The binder covers a mostly helical patch on a DUF4288 domain-containing protein from Rhodococcus. The helix displays a mixture of charged and polar side chains, and beside it runs a strand with several nonpolar ones. The binder is an antibody Fv, and numbering is sequential along each chain shown. Every structure and effect described here is a prediction, and none draws on binding measurements.

Target sequence: MTQHPTRDQPYFGIAIFELGKNDGVGCFYREDCYLIWAGDPAEAQSKFERKAGEQEYPLGAIDDQSYVKLAHLVDLAPVSDAVHTGTADLYSRHFSNIAAYRTFETLLGGDSIL

Starting design: VH: EVQLQQSGPVLVKPGASVKISCKASGYDFTLFSIHWVRQSNGKSLEWIGRISPNYGYTSYKHNFKDKASLTVDKSSSTAYMELHSLTSEDSAVYYCARGPGLYWGQGTTLTVSS VL: QAVVTQESALTTSPGETVTLTCRSSTGAVTTDNSANWVQEKPDHLFTGLIAGTSNRRPGVPARFSGSLIGDKAALTITGAQTEDEAIYFCALDIDDEDVFGGGTKLTVL

Here is the predicted structure of the unmutated complex.
Amino acid sequence: MTQHPTRDQPYFGIAIFELGKNDGVGCFYREDCYLIWAGDPAEAQSKFERKAGEQEYPLGAIDDQSYVKLAHLVDLAPVSDAVHTGTADLYSRHFSNIAAYRTFETLLGGDSIL
Amino acid sequence: EVQLQQSGPVLVKPGASVKISCKASGYDFTLFSIHWVRQSNGKSLEWIGRISPNYGYTSYKHNFKDKASLTVDKSSSTAYMELHSLTSEDSAVYYCARGPGLYWGQGTTLTVSS
Amino acid sequence: QAVVTQESALTTSPGETVTLTCRSSTGAVTTDNSANWVQEKPDHLFTGLIAGTSNRRPGVPARFSGSLIGDKAALTITGAQTEDEAIYFCALDIDDEDVFGGGTKLTVL
């Protein structure tokens, strides 16, 4: 059970990973979201990079053919809401093309589920 | 194949400054911090600091805050460490490493001699 | 100032299992300390073995594993080989700094 220093603030991080096999046929992508407690943006970035980098899964770990490779660190932003109050606004992102979003989002009937 | 290639050995007089380079290849330079470590007396390792390439965030061990300055050039995938006001106590082998420390450069020997 | 402590030396034989430990002066080692294990061989050759307590670098032999044992980080070599004779450093993330131990000299006879 990890305790946070009293000056730590929450940050929301988004990373993308490529998941595949070493046979050259198709891969999937995984979006991870992290809640990161840090005292300043530099510490938050360091923890985000470490957490995401540690998720890499090299060839030979289980069956010599599967891997997880870090593809993108998409965003790292402070969370302004109090996370301990039952509900919190963790992350907001603006965009202008709702049709593209619907095509992307499988839970809205878009592309096939990963 | 992740590789970190450091600049060559340096011989300087006390009071000088030196800039050591660390050129990264084999991965997306923007995804991982570059850490700097030195080895004095052939055994002890000291962490100097780190830099996150995306925003240039730096963190330094307290005793190196006035000794070292870390920068990056994203266009060349190169990290730099400038060491200031050198004394004979700064003679050591200096390493860059990709966070979280799995990939190391070959080392740069710094000799400070009158 | 945080101090990270390792055994100064250990001796083992080919085929034996040996465990190296890494202790923090600030308290029990947890996954938040993101333990790293690095091997130093002659001519200042450093090879990262383990990051994030247990995540093995691509190409590192499966006989190397990282874990937490009690309140320490541990590097276990299952079936030691003669080429594993080296100095092994651990590093822990403590208060946003990486703190290195003094290194363990492993002899394989």

At the outset, heavy-chain Leu31 and Phe32 rest against the target's strand around Leu70, while heavy-chain Ser33 and Ser52 hydrogen-bond to target Glu49. Light-chain Asp93 and Asp98 form salt bridges with target Arg50. Each round modifies the working design, meaning the best so far, and is judged against it.

Q: What happens when light-chain G52M and D98T are made together?

A: Computed binding goes down sharply. Gly52, in CDR-L2, only grazes target Glu54, whereas Asp98, in CDR-L3, pairs with target Arg50. The variant cannot be placed on the target with confidence. Threonine cannot replace the lost negative charge, but the methionine may also contribute. Neither substitution is kept.

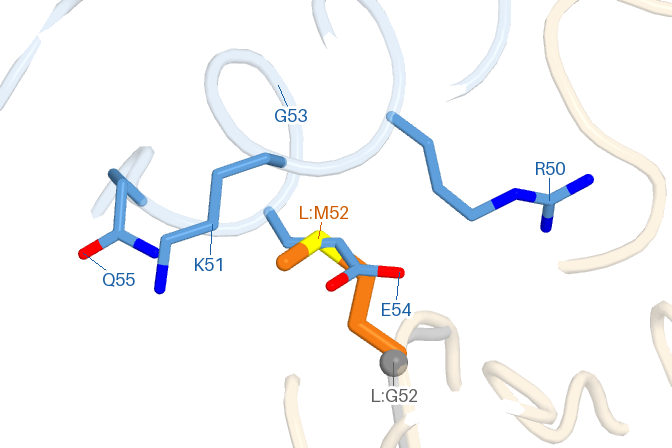
Light-chain G52M is laid onto the earlier design's pose near target Arg50, Gly53 and Glu54, with the old side chain gray, the new one orange and target residues blue. The close-ups each come from a single predicted structure, whose polar contacts are dashed; the text counts only contacts that most of the models share.

Q: What do light-chain G52K and P58L do?

A: The predicted effect is strongly negative. Before the change, light-chain Pro58 sits against the target's own Pro58, in a loop beyond the helix; afterward, no reliable pose emerges. Lysine might seem a natural partner for target Glu54, but target Arg50 is also nearby. The two substitutions cannot be judged separately, and both are dropped.

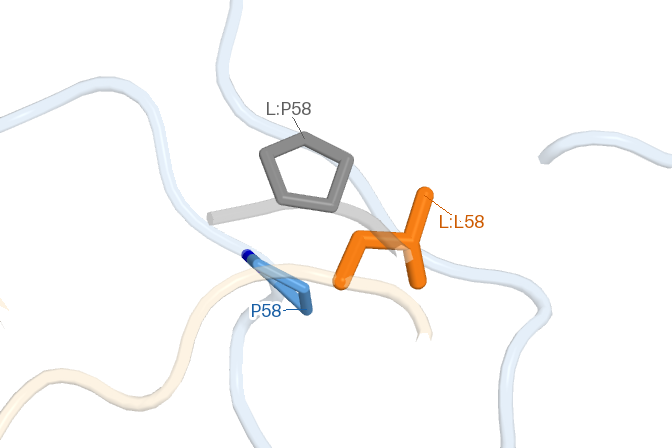
Light-chain P58L is shown with target Pro58.

Q: How does the charge reversal light-chain D96K fare?

A: Predicted affinity is essentially unchanged. Asp96, in CDR-L3, lies against target Glu43, a like charge. Lysine keeps that contact and adds a salt bridge to target Asp40, but light-chain Ser34 and Asn55 lose their hydrogen bonds to target Glu54. The gain and the losses may cancel, and Asp96 stays.

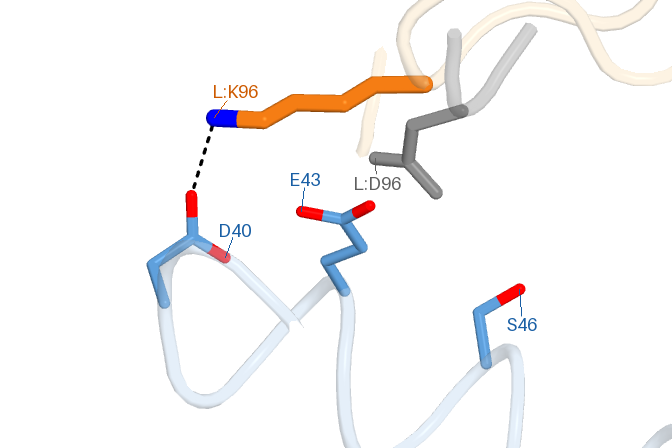
Light-chain D96K is shown with target Asp40, Glu43 and Ser46.

Q: What comes of heavy-chain D28Y with light-chain S34L?

A: The pair is heavily disfavored by the calculation. Asp28, in CDR-H1, has no lasting contact with the target, while Ser34, in CDR-L1, touches target Arg50 and hydrogen-bonds to Glu54. The variant's placement is uncertain. Leucine brings bulk without a hydroxyl to a charged spot, a plausible cause, though the tyrosine cannot be cleared. The working design stands.

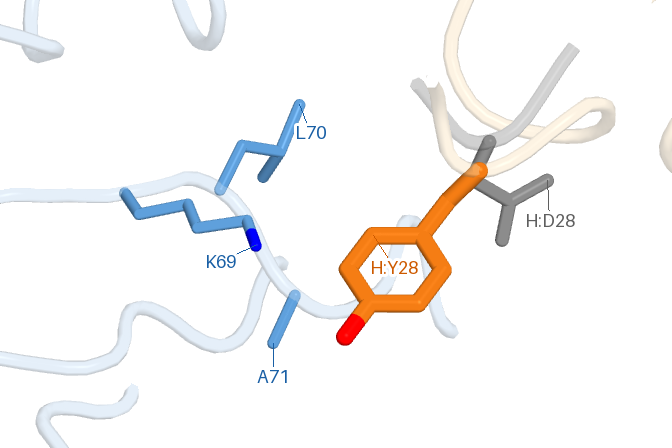
Heavy-chain D28Y is shown with target Lys69, Leu70 and Ala71.

Q: What is the effect of heavy-chain L31E?

A: Predicted affinity is much lower. Leu31, in CDR-H1, nestles against target Leu70, His72 and Leu73, and with glutamate there the model finds no dependable pose. This largely nonpolar patch probably offers too little to repay stripping water from a carboxylate. Leucine is retained.

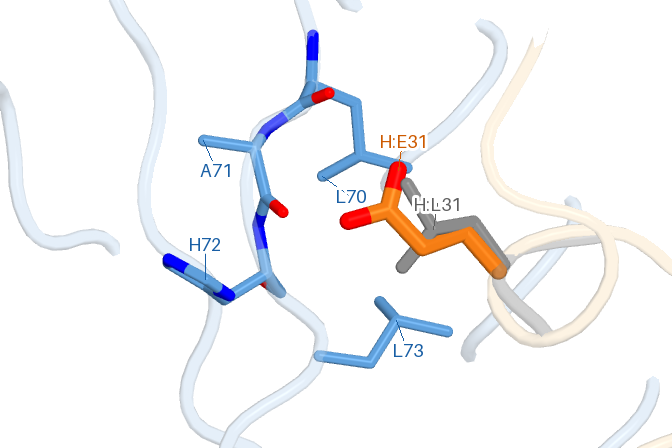
Heavy-chain L31E is laid onto the earlier design's pose beside target Leu70, Ala71, His72 and Leu73.

Q: How does the design respond to heavy-chain F32Y and S52R?

A: Computed binding goes down by a wide margin. Phe32 lies over target Gly53 and Leu70, and Ser52, in CDR-H2, hydrogen-bonds to target Glu49. No trustworthy complex is predicted for the variant. Arginine could in principle pair with glutamate, but it may be too long for a site that suits serine, and the added hydroxyl at position 32 may also fit poorly. Both are discarded.

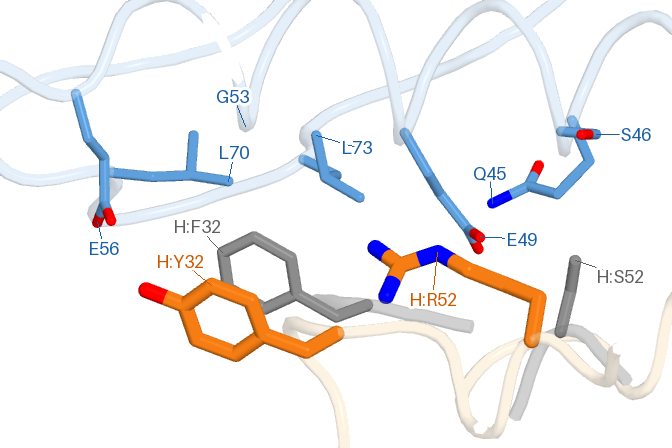
Heavy-chain S52R and F32Y are laid onto the earlier design's pose among target Gln45, Glu49, Gly53 and Leu70.

Q: What about heavy-chain R98N?

A: The predicted effect is negative. Arg98, at the base of CDR-H3, only brushes target Glu56, yet the asparagine variant has no well-defined pose. So faint a contact explains little. Arginine here often supports an antibody's loop structure, and it may also help offset the target's acidity. It remains in place.

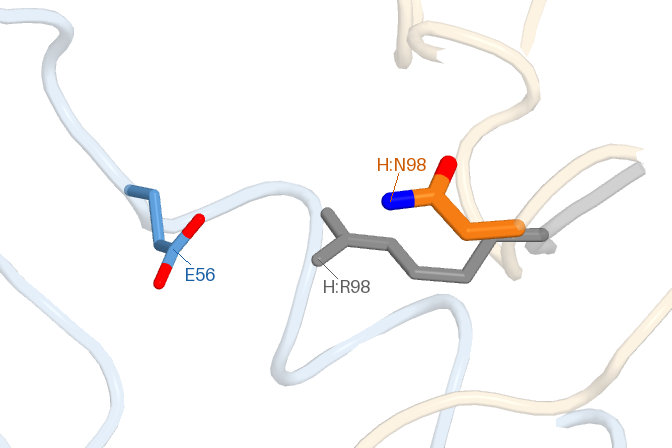
Heavy-chain R98N is shown with target Glu56.

Q: What does light-chain G52N do on its own?

A: Predicted affinity is lower. Glycine's marginal contact with target Glu54 gives way to an uncertain pose. A short polar amide may take up room without supplying useful packing, although the contacts do not establish this. The substitution is not adopted.

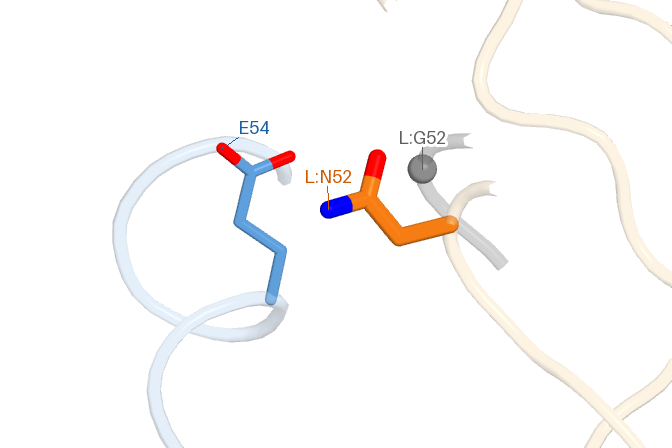
Light-chain G52N is shown with target Glu54.

Q: What follows from light-chain D93W?

A: Computed binding goes up. Asp93, in CDR-L3, touches target Arg50 and forms a salt bridge with it. Tryptophan gives up the bridge but spreads across target Ser46, Lys47 and Arg50, and light-chain Arg57 newly meets target Tyr57. Lysine and arginine have long hydrocarbon stems that suit an aromatic ring, which may outweigh the lost charge pair, especially as light-chain Asp98 still supplies one. D93W enters the working design.

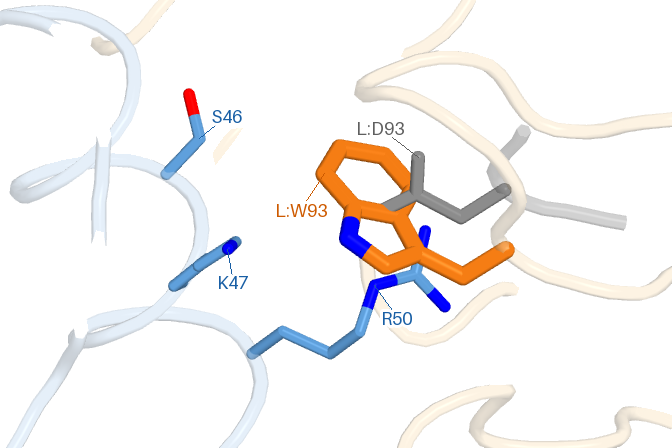
Light-chain D93W is shown with target Ser46, Lys47 and Arg50.

Q: Where do heavy-chain S52G and light-chain S34D lead?

A: The calculation strongly disfavors them. Heavy-chain Ser52 hydrogen-bonds to target Glu49 and light-chain Ser34 to target Glu54, and with both replaced the binder has no convincing placement. Glycine removes a hydroxyl, while aspartate sets a negative charge beside a glutamate. Either could be responsible, and both serines stay.

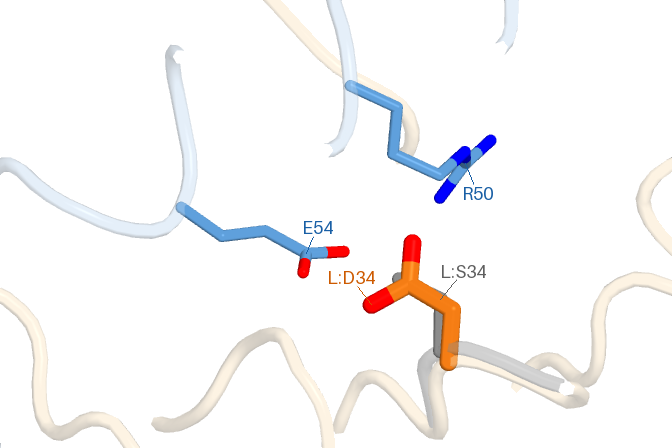
Light-chain S34D is laid onto the earlier design's pose near target Arg50 and Glu54.

Q: What results from heavy-chain Y55F with light-chain D95R?

A: The predicted effect is positive. Tyr55, in CDR-H2, leans on target Gln45, and phenylalanine extends this contact to target Phe48 and Leu73. Light-chain position 95 makes no persistent contact before or after.

The pose also shifts. Heavy-chain Arg50 exchanges its hydrogen bond to target Ser46 for bonds to Gln45 and the Ala42 backbone. Heavy-chain Ser52 switches from target Glu49 to Gln45, and heavy-chain Leu31 leaves target Leu73. Losing the hydroxyl may let the ring settle into a nonpolar patch, but the charge reversal could act at a distance on this acidic target. Neither can be credited alone, and both are carried forward.

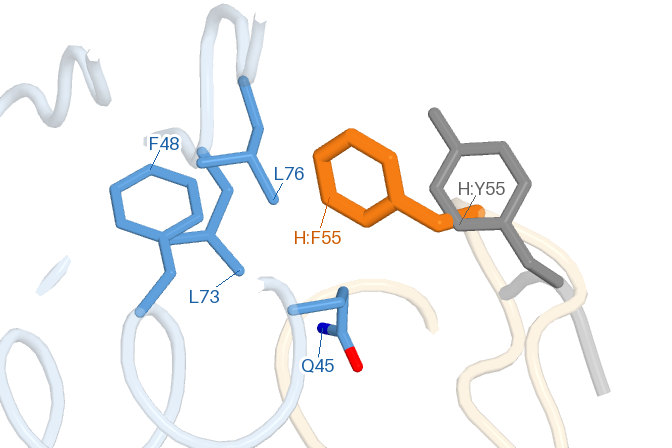
Heavy-chain Y55F is shown with target Gln45, Phe48, Leu73 and Leu76.

Q: What does light-chain G52Y bring?

A: Predicted affinity is higher. Where glycine hardly reaches target Glu54, tyrosine lies along Arg50, Gly53 and Glu54. Heavy-chain Leu31 gains contact with target Ala71, and heavy-chain Ser52 nestles against Gln45. Meanwhile heavy-chain Phe32 leaves target Gly53, and light-chain Ser34 loses its bond to Glu54.

A flat ring may suit the shallow surface that the target's glycine leaves on the helix. Merely adding a side chain seems insufficient, since asparagine was disfavored, as were the pairs containing methionine or lysine, albeit all in an earlier design. Tyr52 joins the working design.

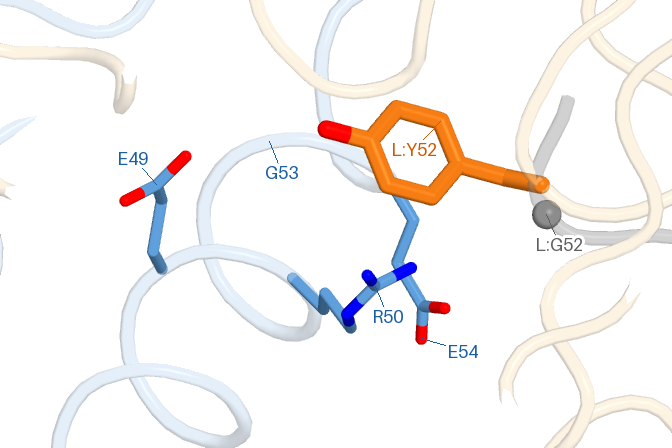
Light-chain G52Y is shown with target Glu49, Arg50, Gly53 and Glu54.

Q: How does light-chain P58M turn out?

A: Computed binding stays about level. By now the proline only skims target Pro58, and methionine finds no regular partner. This edge of the interface appears to contribute little, and proline is kept.

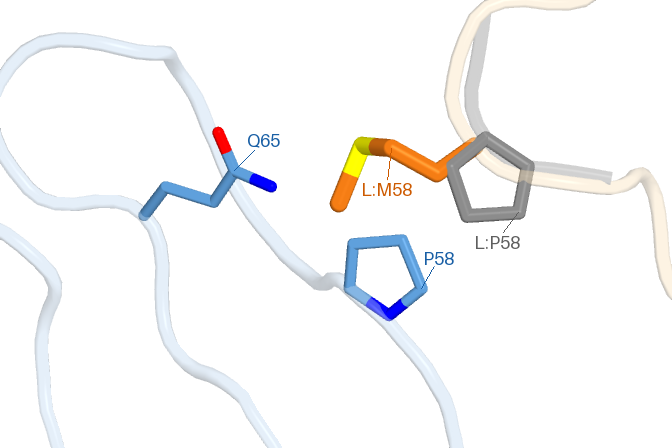
Light-chain P58M is shown with target Pro58 and Gln65.

Q: What happens with heavy-chain D28K?

A: The predicted effect is roughly neutral. Asp28 has a faint contact with target Ala71. Lysine hydrogen-bonds to target His72, and heavy-chain Asn54 gains a bond to the backbone of target Leu73. Bonds at an exposed rim compete with water, which may be why they add so little. The working design keeps Asp28.

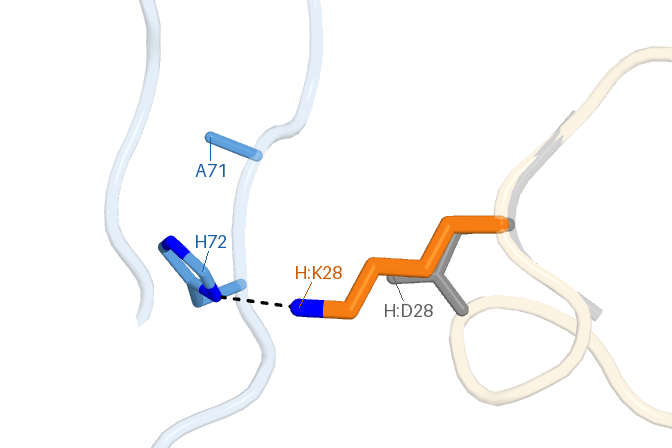
Heavy-chain D28K is shown with target Ala71 and His72.

Q: What is the outcome of heavy-chain D28E and L31F?

A: Predicted affinity is far lower. Glu28 loses the faint contact with target Ala71, while Phe31 keeps leucine's partners, Leu70, Ala71 and His72, and adds Leu73. Heavy-chain Arg50 gives up its bonds to target Ala42 and Gln45 and its packing against Ser46, hydrogen-bonding to Ser46 instead. Heavy-chain Ser52 regains its bond to target Glu49. The larger ring may nudge the heavy chain out of position, but the contacts do not clearly account for so large a drop, and neither substitution is isolated. Both are left out.

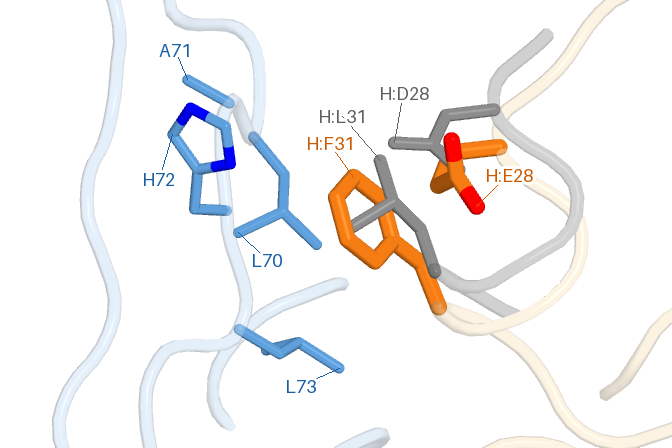
Heavy-chain L31F and D28E are shown with target Leu70, Ala71, His72 and Leu73.

The best design overall is the one from round 12, carrying heavy-chain Y55F and light-chain G52Y, D93W and D95R. Its computed binding is far better than that of the starting design, and its interface is predicted with moderate confidence.

Final design: VH: EVQLQQSGPVLVKPGASVKISCKASGYDFTLFSIHWVRQSNGKSLEWIGRISPNFGYTSYKHNFKDKASLTVDKSSSTAYMELHSLTSEDSAVYYCARGPGLYWGQGTTLTVSS VL: QAVVTQESALTTSPGETVTLTCRSSTGAVTTDNSANWVQEKPDHLFTGLIAYTSNRRPGVPARFSGSLIGDKAALTITGAQTEDEAIYFCALWIRDEDVFGGGTKLTVL

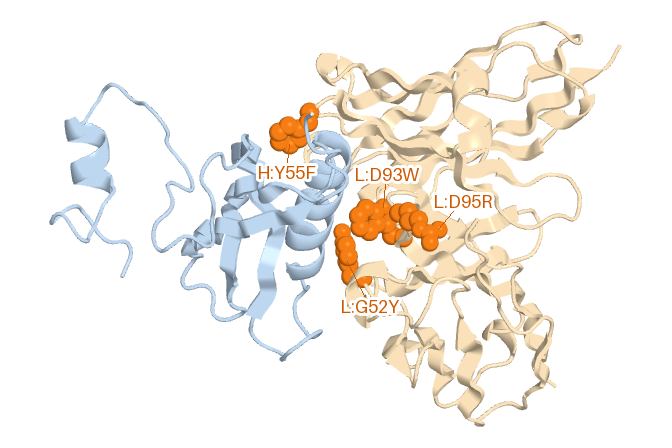
The whole final complex is shown with the target pale blue, the binder pale orange and the side chains that differ from the start as orange spheres.

For this target, the predictions favor aromatic rings laid along the helix: light-chain Trp93 over target Glu43, Ser46, Lys47 and Arg50, and light-chain Tyr52 over Arg50, Gly53 and Glu54. Heavy-chain Phe55, favored together with light-chain Arg95, covers target Gln45, Phe48 and Leu76, and heavy-chain Tyr57 covers Pro41, Ala42 and Gln45. On the strand, the predictions favor keeping nonpolar heavy-chain Leu31 and Phe32 against target Leu70.

Polar partners complete the modelled interface. Heavy-chain Ser33 bonds to target Glu49, heavy-chain Arg50 and Ser52 to Gln45, and light-chain Asn55 to the Glu54 backbone, while acidic light-chain Asp98 pairs with target Arg50.

The calculation disfavors glutamate at heavy-chain 31 and asparagine at heavy-chain 98 or light-chain 52. Replacing heavy-chain Ser52, light-chain Ser34 or light-chain Asp98, or enlarging heavy-chain Leu31, also looks risky, though the evidence comes only from paired substitutions. New polar contacts at the rim, from lysine at heavy-chain 28 or light-chain 96, bring no clear predicted gain.